Designing a nanobody against a PadR protein

A leucine sits between an arginine and a glutamine on one helix of our target, a greasy side chain with polar neighbours. The target is a transcription regulator PadR N-terminal domain-containing protein from Chloroflexota, and the binder is a 121-residue nanobody. Every structure and binding outcome here comes from prediction, and none from measurement.

The target sequence: MRRRPGALLSIEASLLQAGLQLRLQGTPEFHGFMIAKEIKHQKEAKRYVTQGTLYRALNRMENAGLLTSRWEDPEISEREGRPRRRLYQVTASGEQALAKAKQTTPDRPQGLETRKAEN

The starting nanobody: EVQLVESGGGLVQPGGSLRLSCAASGSTSGIYAKAWYRQAPGKGRELVAGILASGVTAYADSVKGRFTISRDNAKNTLYLQMNSLRPEDTAVYYCAFRRPSSYGYSEPDYWGQGTLVTVSS

This is the structural model for those sequences.
């Protein structure tokens, strides 16, 4: 479980992939429950991440510059009658780190590769 | 200003294949994300597949392993290869591009007009 300098831990790569998928779906900012649900959907083994493990990873990734965060506007949480949420967003550095990790990790689907995208 | 035109839709039998194309015109420098969305009758628009400028791809769970997004930057064209098609894939498919004004914005900046895919016997 020791990682090389600059390498992504498995949970970190999963968080980045899930966050970028949510961004492509039109939800560029996410809170912990959303990202946990998205990670569960993306892991075919149906594994879940404990709340403590999730928030430790989010904290490490923000400190490393892979994520940024802000508090939700209190007007929104007051109107919806709930506590304010911490909203996270994948940074350009986080996106680049995931792209680099995918280049060194052979987990691509076999068969139909997108050769046309390489022009 | 970017204009997007989809093509390649049509009627196909279950289990069949189809390739969608999205031709872009205008300046596409600075586009950070390109994606396919679809909208079935009576439903909201949903992401099908996306590709970031970095090459990172993402797929909806319902299409993983069956659909492949790709791009040809020299031709300014985005593709969606759709294999093992099912009736639930029936929808209007839209091409969409995003600029790097990525300060939390949720909507793509440019949309095509859509191309209809019907999967039916």
């Amino acid at each position: 479980m020791r990682r090389r300098p600059g390498a992504l831990l498995s949970i970190e790569a999963s968080l980045l992939q899930a966050g970028l998928q949510l961004r492509l779906q039109g939800t560029p900012e996410f809170h912990g429950f959303m990202i946990a649900k998205e990670i569960k959907h993306q892991k075919e083994a149906k594994r879940y991440v404990t709340q403590g493990t999730l928030y430790r990873a989010l904290n490490r990734m923000e400190n490393a510059g892979l994520l940024t965060s802000r508090w939700e506007d209190p007007e929104i949480s007051e109107r919806e009658g709930r506590p304010r949420r911490r909203l996270y967003q994948v940074t350009a550095s986080g996106e680049q780190a995931l792209a680099k990790a995918k280049q060194t990790t052979p987990d691509r689907p076999q068969g139909l590769e997108t050769r046309k995208a390489e022009n | 200003e970017v204009q997007l035109v989809e093509s390649g839709g049509g009627l196909v039998q279950p289990g069949g294949s189809l390739r969608l194309s999205c031709a872009a015109s205008g300046s596409t420098s600075g586009i950070y994300a390109k994606a396919w969305y679809r909208q079935a009758p009576g439903k909201g628009r949903e992401l099908v597949a996306g590709i970031l400028a970095s090459g990172v791809t993402a797929y909806a769970d319902s299409v993983k392993g069956r659909f492949t997004i790709s791009r040809d930057n020299a031709k300014n064209t985005l593709y969606l290869q759709m294999n093992s098609l099912r009736p639930e894939d029936t929808a209007v498919y839209y091409c969409a591009f995003r600029r790097p004004s990525s300060y939390g914005y949720s909507e793509p900046d440019y949309w095509g007009q859509g191309t209809l895919v019907t999967v039916s016997s």

Numbering runs sequentially along each chain, not by an antibody scheme. Each trial alters the working design, the best so far, and only improvements are carried forward.

The starting nanobody has no reliable modelled position on the target, so the contacts of its CDR2 residue Ser54 are unknown. If the S54R variant were made, would it lose grip?

Prediction: Yes, its grip is expected to loosen. The arginine variant cannot be placed reliably either, so no contact explains the loss.

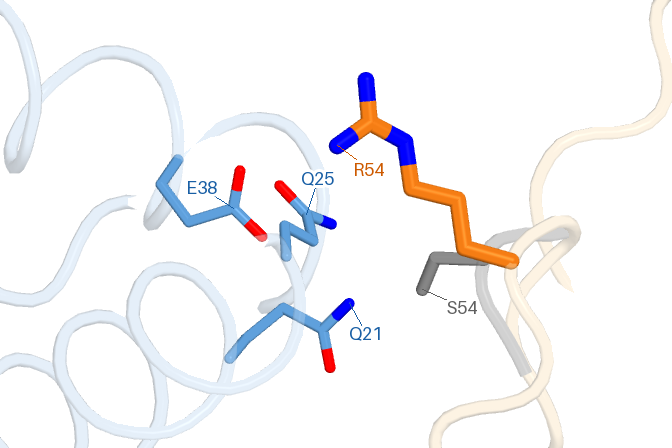
S54R near target Gln21, Gln25 and Glu38, with the old side chain gray, the new one orange and target residues blue. Only one of the repeated predictions is pictured each time, with dashes for its possible hydrogen bonds; the description keeps to bonds found in a majority of the models.

Ala58, also in CDR2, likewise has no known partners. What does A58S do to complex formation?

Prediction: Complex formation is predicted to be disfavoured. With the added hydroxyl the placement remains uncertain, as does the cause.

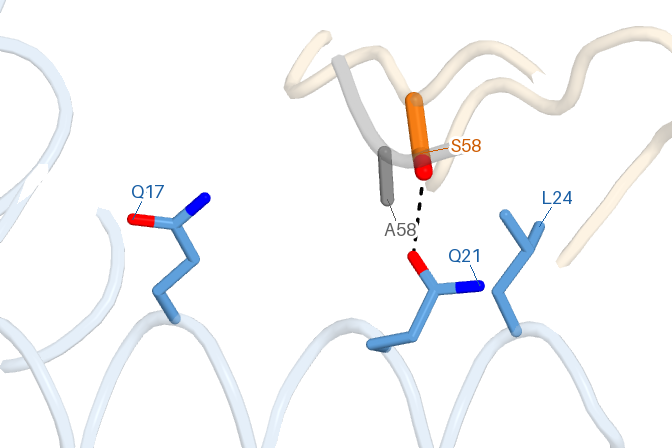
A58S with target Gln17, Gln21 and Leu24.

Y103G removes an aromatic ring from CDR3, at another position with unknown contacts. Does the variant gain or lose affinity?

Prediction: It gains a great deal of predicted affinity and becomes the working design. The nanobody now settles into a definite position, although Gly103 makes no lasting contact. Perhaps the tyrosine ring obstructs docking or favours an unsuitable loop shape.

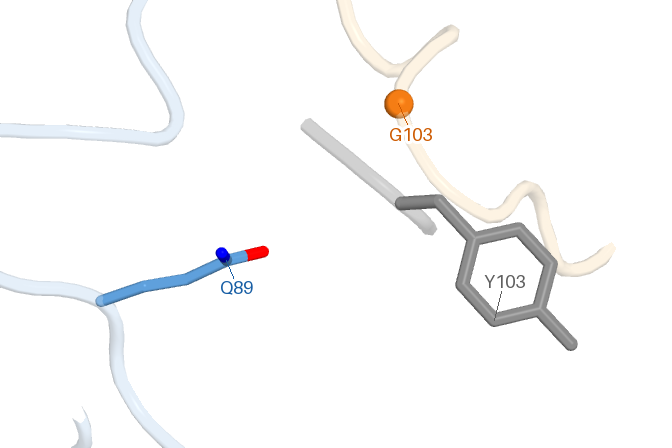
Y103G beside target Gln89.

Ala33 in CDR1 grazes target Leu24. Would the A33N variant lose grip?

Prediction: Yes, its modelled grip loosens greatly, and the docking becomes uncertain. A larger, polar amide probably fits poorly so near the leucine.

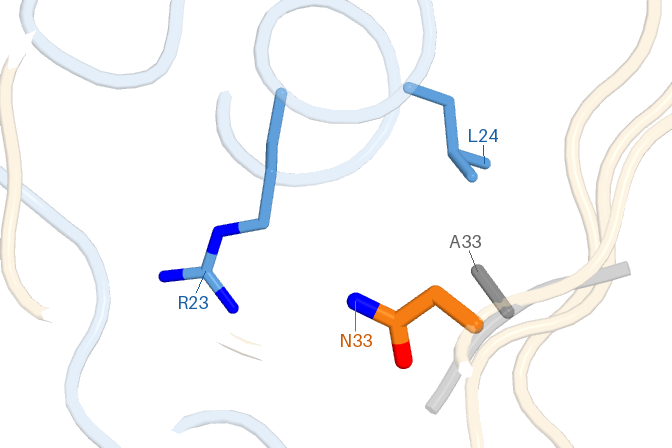
A33N with target Arg23 and Leu24.

Arg98 in CDR3 lightly touches target Arg23 and Leu24. How does R98F affect complex formation?

Prediction: Complex formation is predicted to be strongly disfavoured, with no dependable arrangement left. A rigid ring may be unable to replace arginine's flexible reach and hydrogen-bond donors.

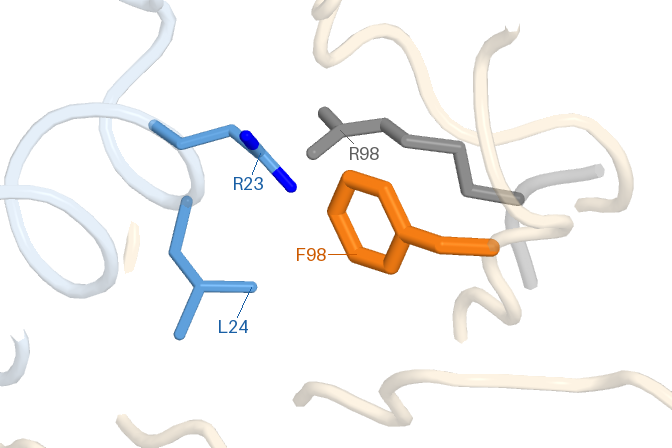
R98F with target Arg23 and Leu24.

Gly50 in CDR2 just reaches target Leu24. Does G50Y gain or lose affinity?

Prediction: It loses much of its computed affinity, and the nanobody no longer settles in place. Tyrosine plausibly fills space that the target's leucine needs.

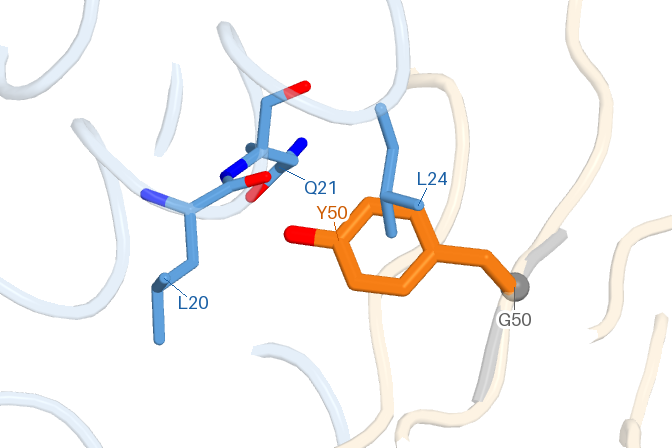
G50Y laid onto the earlier pose, with target Leu20, Gln21 and Leu24.

In CDR2, Ser54 hydrogen-bonds to and rests against target Glu95, while Gly55 has no regular partner. If S54I and G55N were made together, would the nanobody lose grip?

Prediction: No, its grip is expected to tighten, and both substitutions are kept. Ile54 lies against target Leu98 and Ala99, a natural match for a hydrophobic side chain, and Asn55 brushes target Lys102. The nanobody shifts: its Val56 meets target Leu20, its Ala58 meets Leu24, and its Thr57 forms a backbone hydrogen bond to Gln21. In exchange, its Tyr37 and Leu47 release target Leu24, and its Leu52 leaves Glu95. This trial alone cannot divide the credit.

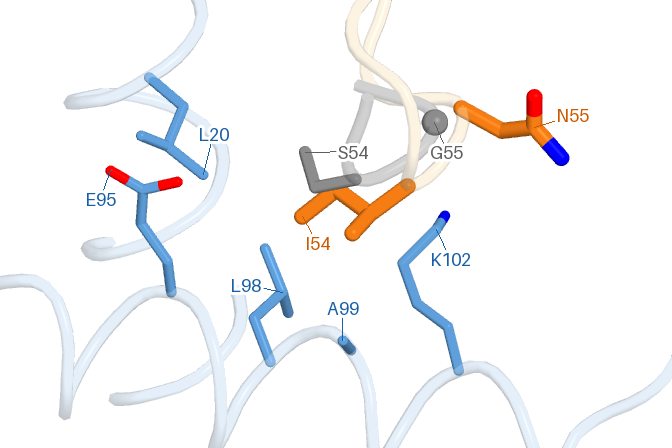
S54I and G55N with target Glu95, Leu98, Ala99 and Lys102.

I54S removes the isoleucine lying against target Leu98 and Ala99, leaving binder Asn55 in place. What happens to complex formation?

Prediction: It is predicted to be strongly disfavoured. Ser54 returns to its hydrogen bond with target Glu95. This isolates the isoleucine, and suggests that covering the hydrophobic patch is worth more than that polar bond.

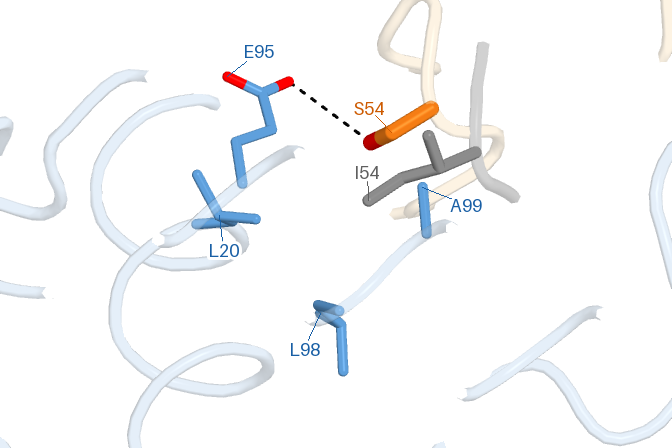
I54S with target Glu95, Leu98 and Ala99.

In the working design, binder Gly103 skims target Gln89. Does G103I gain or lose affinity?

Prediction: Neither; predicted affinity is about unchanged, so glycine stays. Ile103 leans on target Gln89 and binder Val56 picks up target Gln21, but packing against these polar residues apparently adds little.

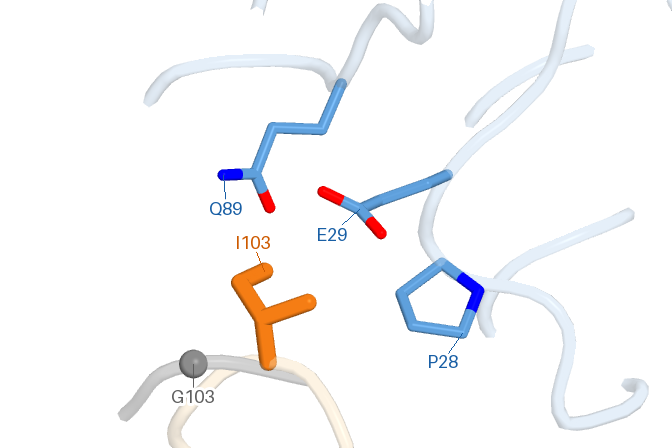
G103I with target Pro28, Glu29 and Gln89.

Tyr32 in CDR1 packs against and hydrogen-bonds to target Arg23 and Glu95, while binder Gly50 grazes target Leu24. Would a variant with Y32V and G50Y lose grip?

Prediction: Yes, its computed grip loosens sharply, and no reliable docking remains. G50Y is already damaging alone in an earlier design, so the cost of valine cannot be separated out.

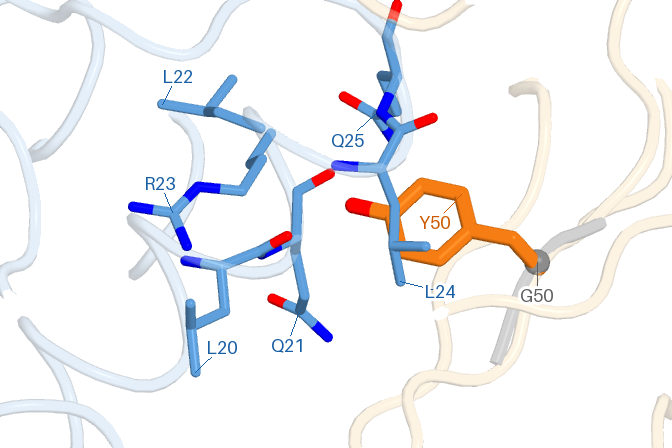
G50Y laid onto the earlier pose, with target residues Leu20 through Gln25.

Tyr105 in CDR3 rests on Gly26 and Pro28 in a target loop. What does Y105W do to complex formation?

Prediction: It is predicted to leave complex formation essentially unaffected, and tyrosine stays. Trp105 contacts target Arg23 and Pro28, seemingly an even trade.

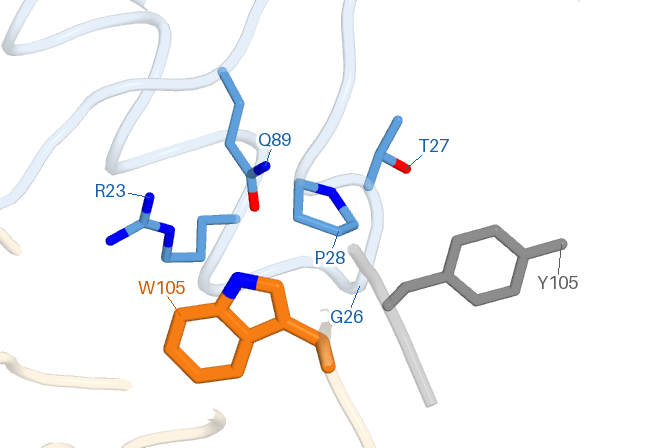
Y105W with target Arg23, Gly26 and Pro28.

G103R puts a long, charged side chain where the binder's glycine skims target Gln89. Does it gain or lose affinity?

Prediction: Neither; modelled affinity hardly moves, and the substitution is dropped. Arg103 finds no stable partner, and binder Tyr105 loses target Gly26 and Pro28. Since isoleucine and arginine are both tolerated, the earlier gain at 103 probably owes more to removing tyrosine than to glycine itself.

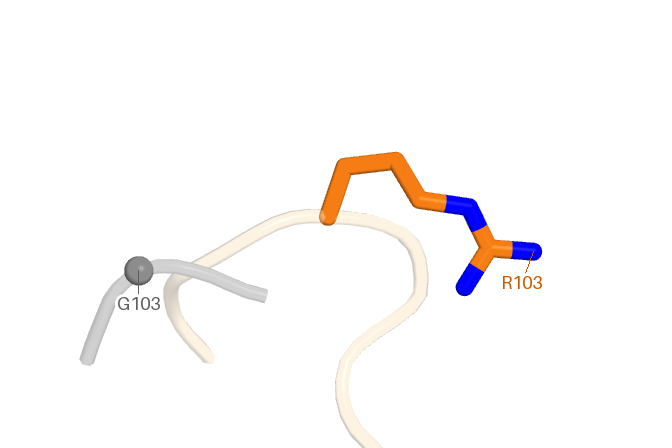
G103R, with no target residue near enough to draw.

Y105T takes away the binder ring that covers target Gly26 and Pro28. Would this variant lose grip?

Prediction: No, its expected grip stays about the same, and the working design stands. Thr105 makes no consistent contact, which suggests that this target loop contributes little.

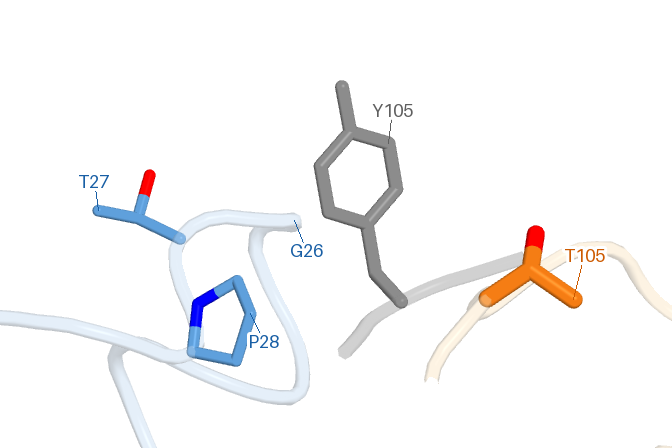
Y105T with target Gly26, Thr27 and Pro28.

Binder Tyr32 bonds to target Arg23 and Glu95, and binder Ile54 covers target Leu98 and Ala99. How do Y32D and I54L together affect complex formation?

Prediction: Complex formation is predicted to be heavily disfavoured. Asp32 holds nothing steadily, and Leu54 moves to target Glu95 and Gln96. The nanobody shifts, and its Ala58 and Tyr59 lose target Gln25. Aspartate may be repelled by target Glu95, and leucine may fit the patch poorly; either could be responsible.

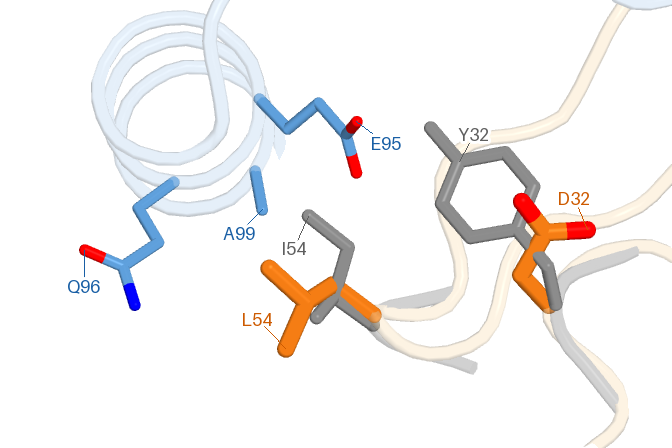
I54L and Y32D with target Glu95, Gln96 and Ala99.

Ser106 in CDR3 has no persistent contact with the target. Does S106L gain or lose affinity?

Prediction: It gains predicted affinity and joins the working design. Leu106 packs against target Arg23 and Leu24, and binder Arg98 gains a hydrogen bond to the backbone of that Leu24. The new side chain likely helps bury both the target's leucine and the hydrocarbon stem of its arginine.

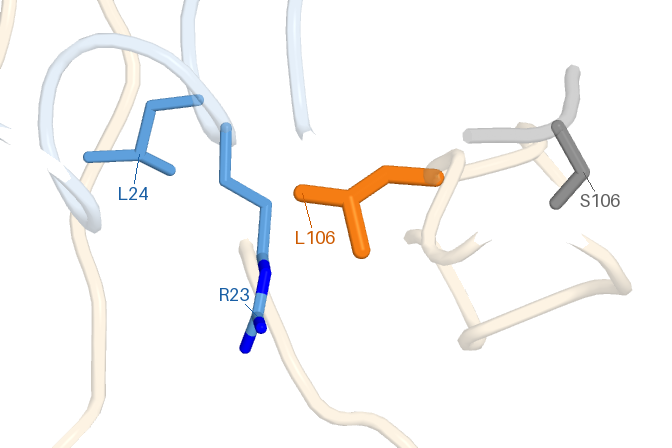
S106L with target Arg23 and Leu24.

With Leu106 in place, binder Ile54 still sits on target Leu98 and Ala99. Would I54S lose grip in this setting?

Prediction: Yes, its modelled grip loosens greatly again. Ser54 returns to target Glu95 and the nanobody shifts. Its Leu47 gains target Leu24, but its Val56, Thr57 and Ala58 lose target Leu20, Gln21 and Gln25, respectively. Isoleucine appears to help position this whole stretch of CDR2.

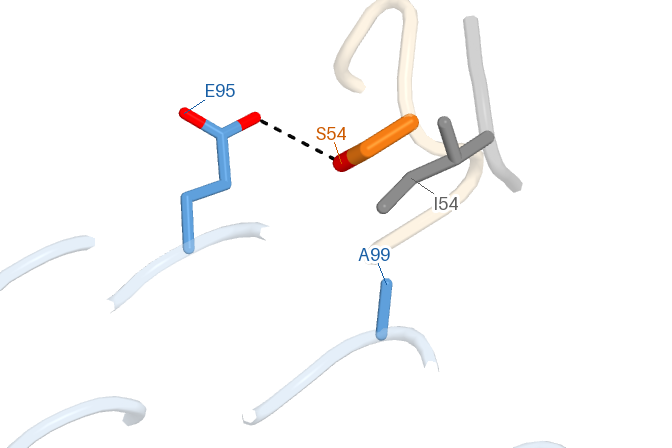
I54S with target Glu95 and Ala99.

Binder Tyr32 engages target Arg23 and Glu95, and binder Leu106 covers target Arg23 and Leu24. What do Y32Q and L106E together do to complex formation?

Prediction: It is predicted to be strongly disfavoured. Gln32 keeps only a hydrogen bond to target Glu95, Glu106 finds no steady partner, and a shift brings binder Val56 onto target Gln17. Lost packing around target Arg23 is a likely cause, though neither substitution can be singled out.

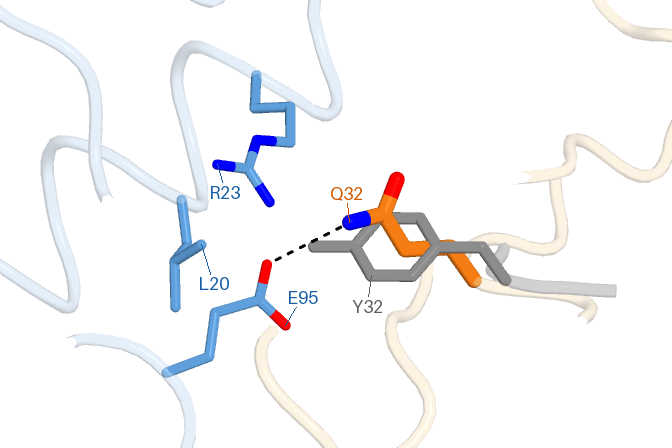
Y32Q with target Leu20, Arg23 and Glu95.

Y32R changes only the binder tyrosine that spans target Arg23 and Glu95. Does it gain or lose affinity?

Prediction: It loses a large share of its computed affinity. Arg32 forms a salt bridge with target Glu95, but the nanobody shifts and its Arg98 loses the bond to target Leu24. A charge pair apparently cannot replace the ring's packing, and target Arg23 may repel the newcomer.

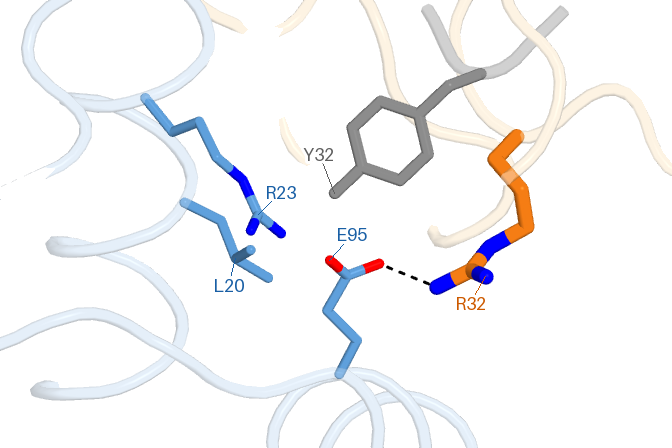
Y32R with target Leu20, Arg23 and Glu95.

Leu52 in CDR2 nestles against target Leu20 and Leu24. If the L52I variant were made, would it lose grip?

Prediction: Yes, its grip is expected to loosen severely, and its placement becomes unreliable. The two side chains are isomers, so shape is the probable reason: isoleucine branches closer to the backbone.

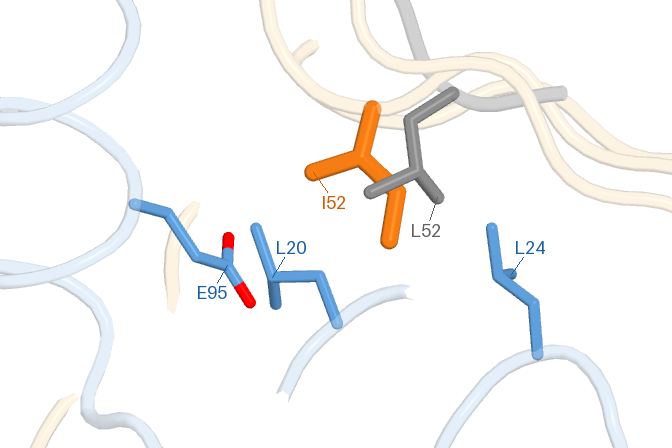
L52I with target Leu20, Leu24 and Glu95.

The best design overall carries S54I, G55N, Y103G and S106L. Its interface is modelled with confidence, and it is predicted to bind far better than the starting nanobody.

Its sequence: EVQLVESGGGLVQPGGSLRLSCAASGSTSGIYAKAWYRQAPGKGRELVAGILAINVTAYADSVKGRFTISRDNAKNTLYLQMNSLRPEDTAVYYCAFRRPSSGGYLEPDYWGQGTLVTVSS

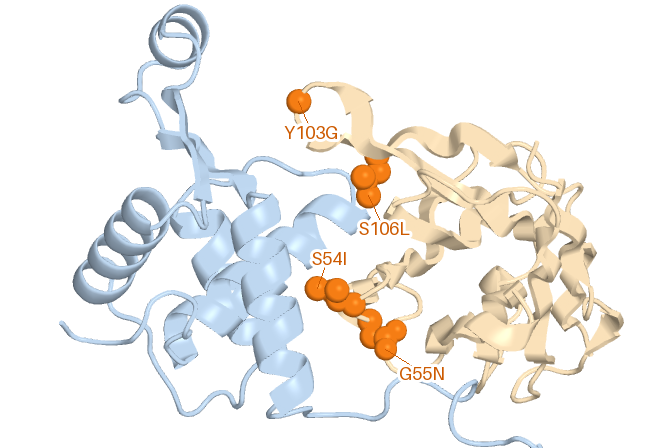
The whole final complex, with the target pale blue, the binder pale orange and side chains that differ from the start as orange spheres.

What, then, does this target want? The predictions favour well-fitted hydrophobic side chains on its helices: binder Leu52 on target Leu20 and Leu24, binder Ile54 on target Leu98 and Ala99, and binder Leu106 on target Arg23 and Leu24. They also favour tyrosine at binder position 32, offering packing and hydrogen bonds to target Arg23 and Glu95, and arginine at 98, bonding to the backbone of target Leu24.

They favour keeping binder positions 33 and 50 small, and avoiding tyrosine at 103, serine at 54, isoleucine at 52 and a charge at 32. Position 103 otherwise tolerates the residues tried, as does 105, and extra contact there brings no predicted gain.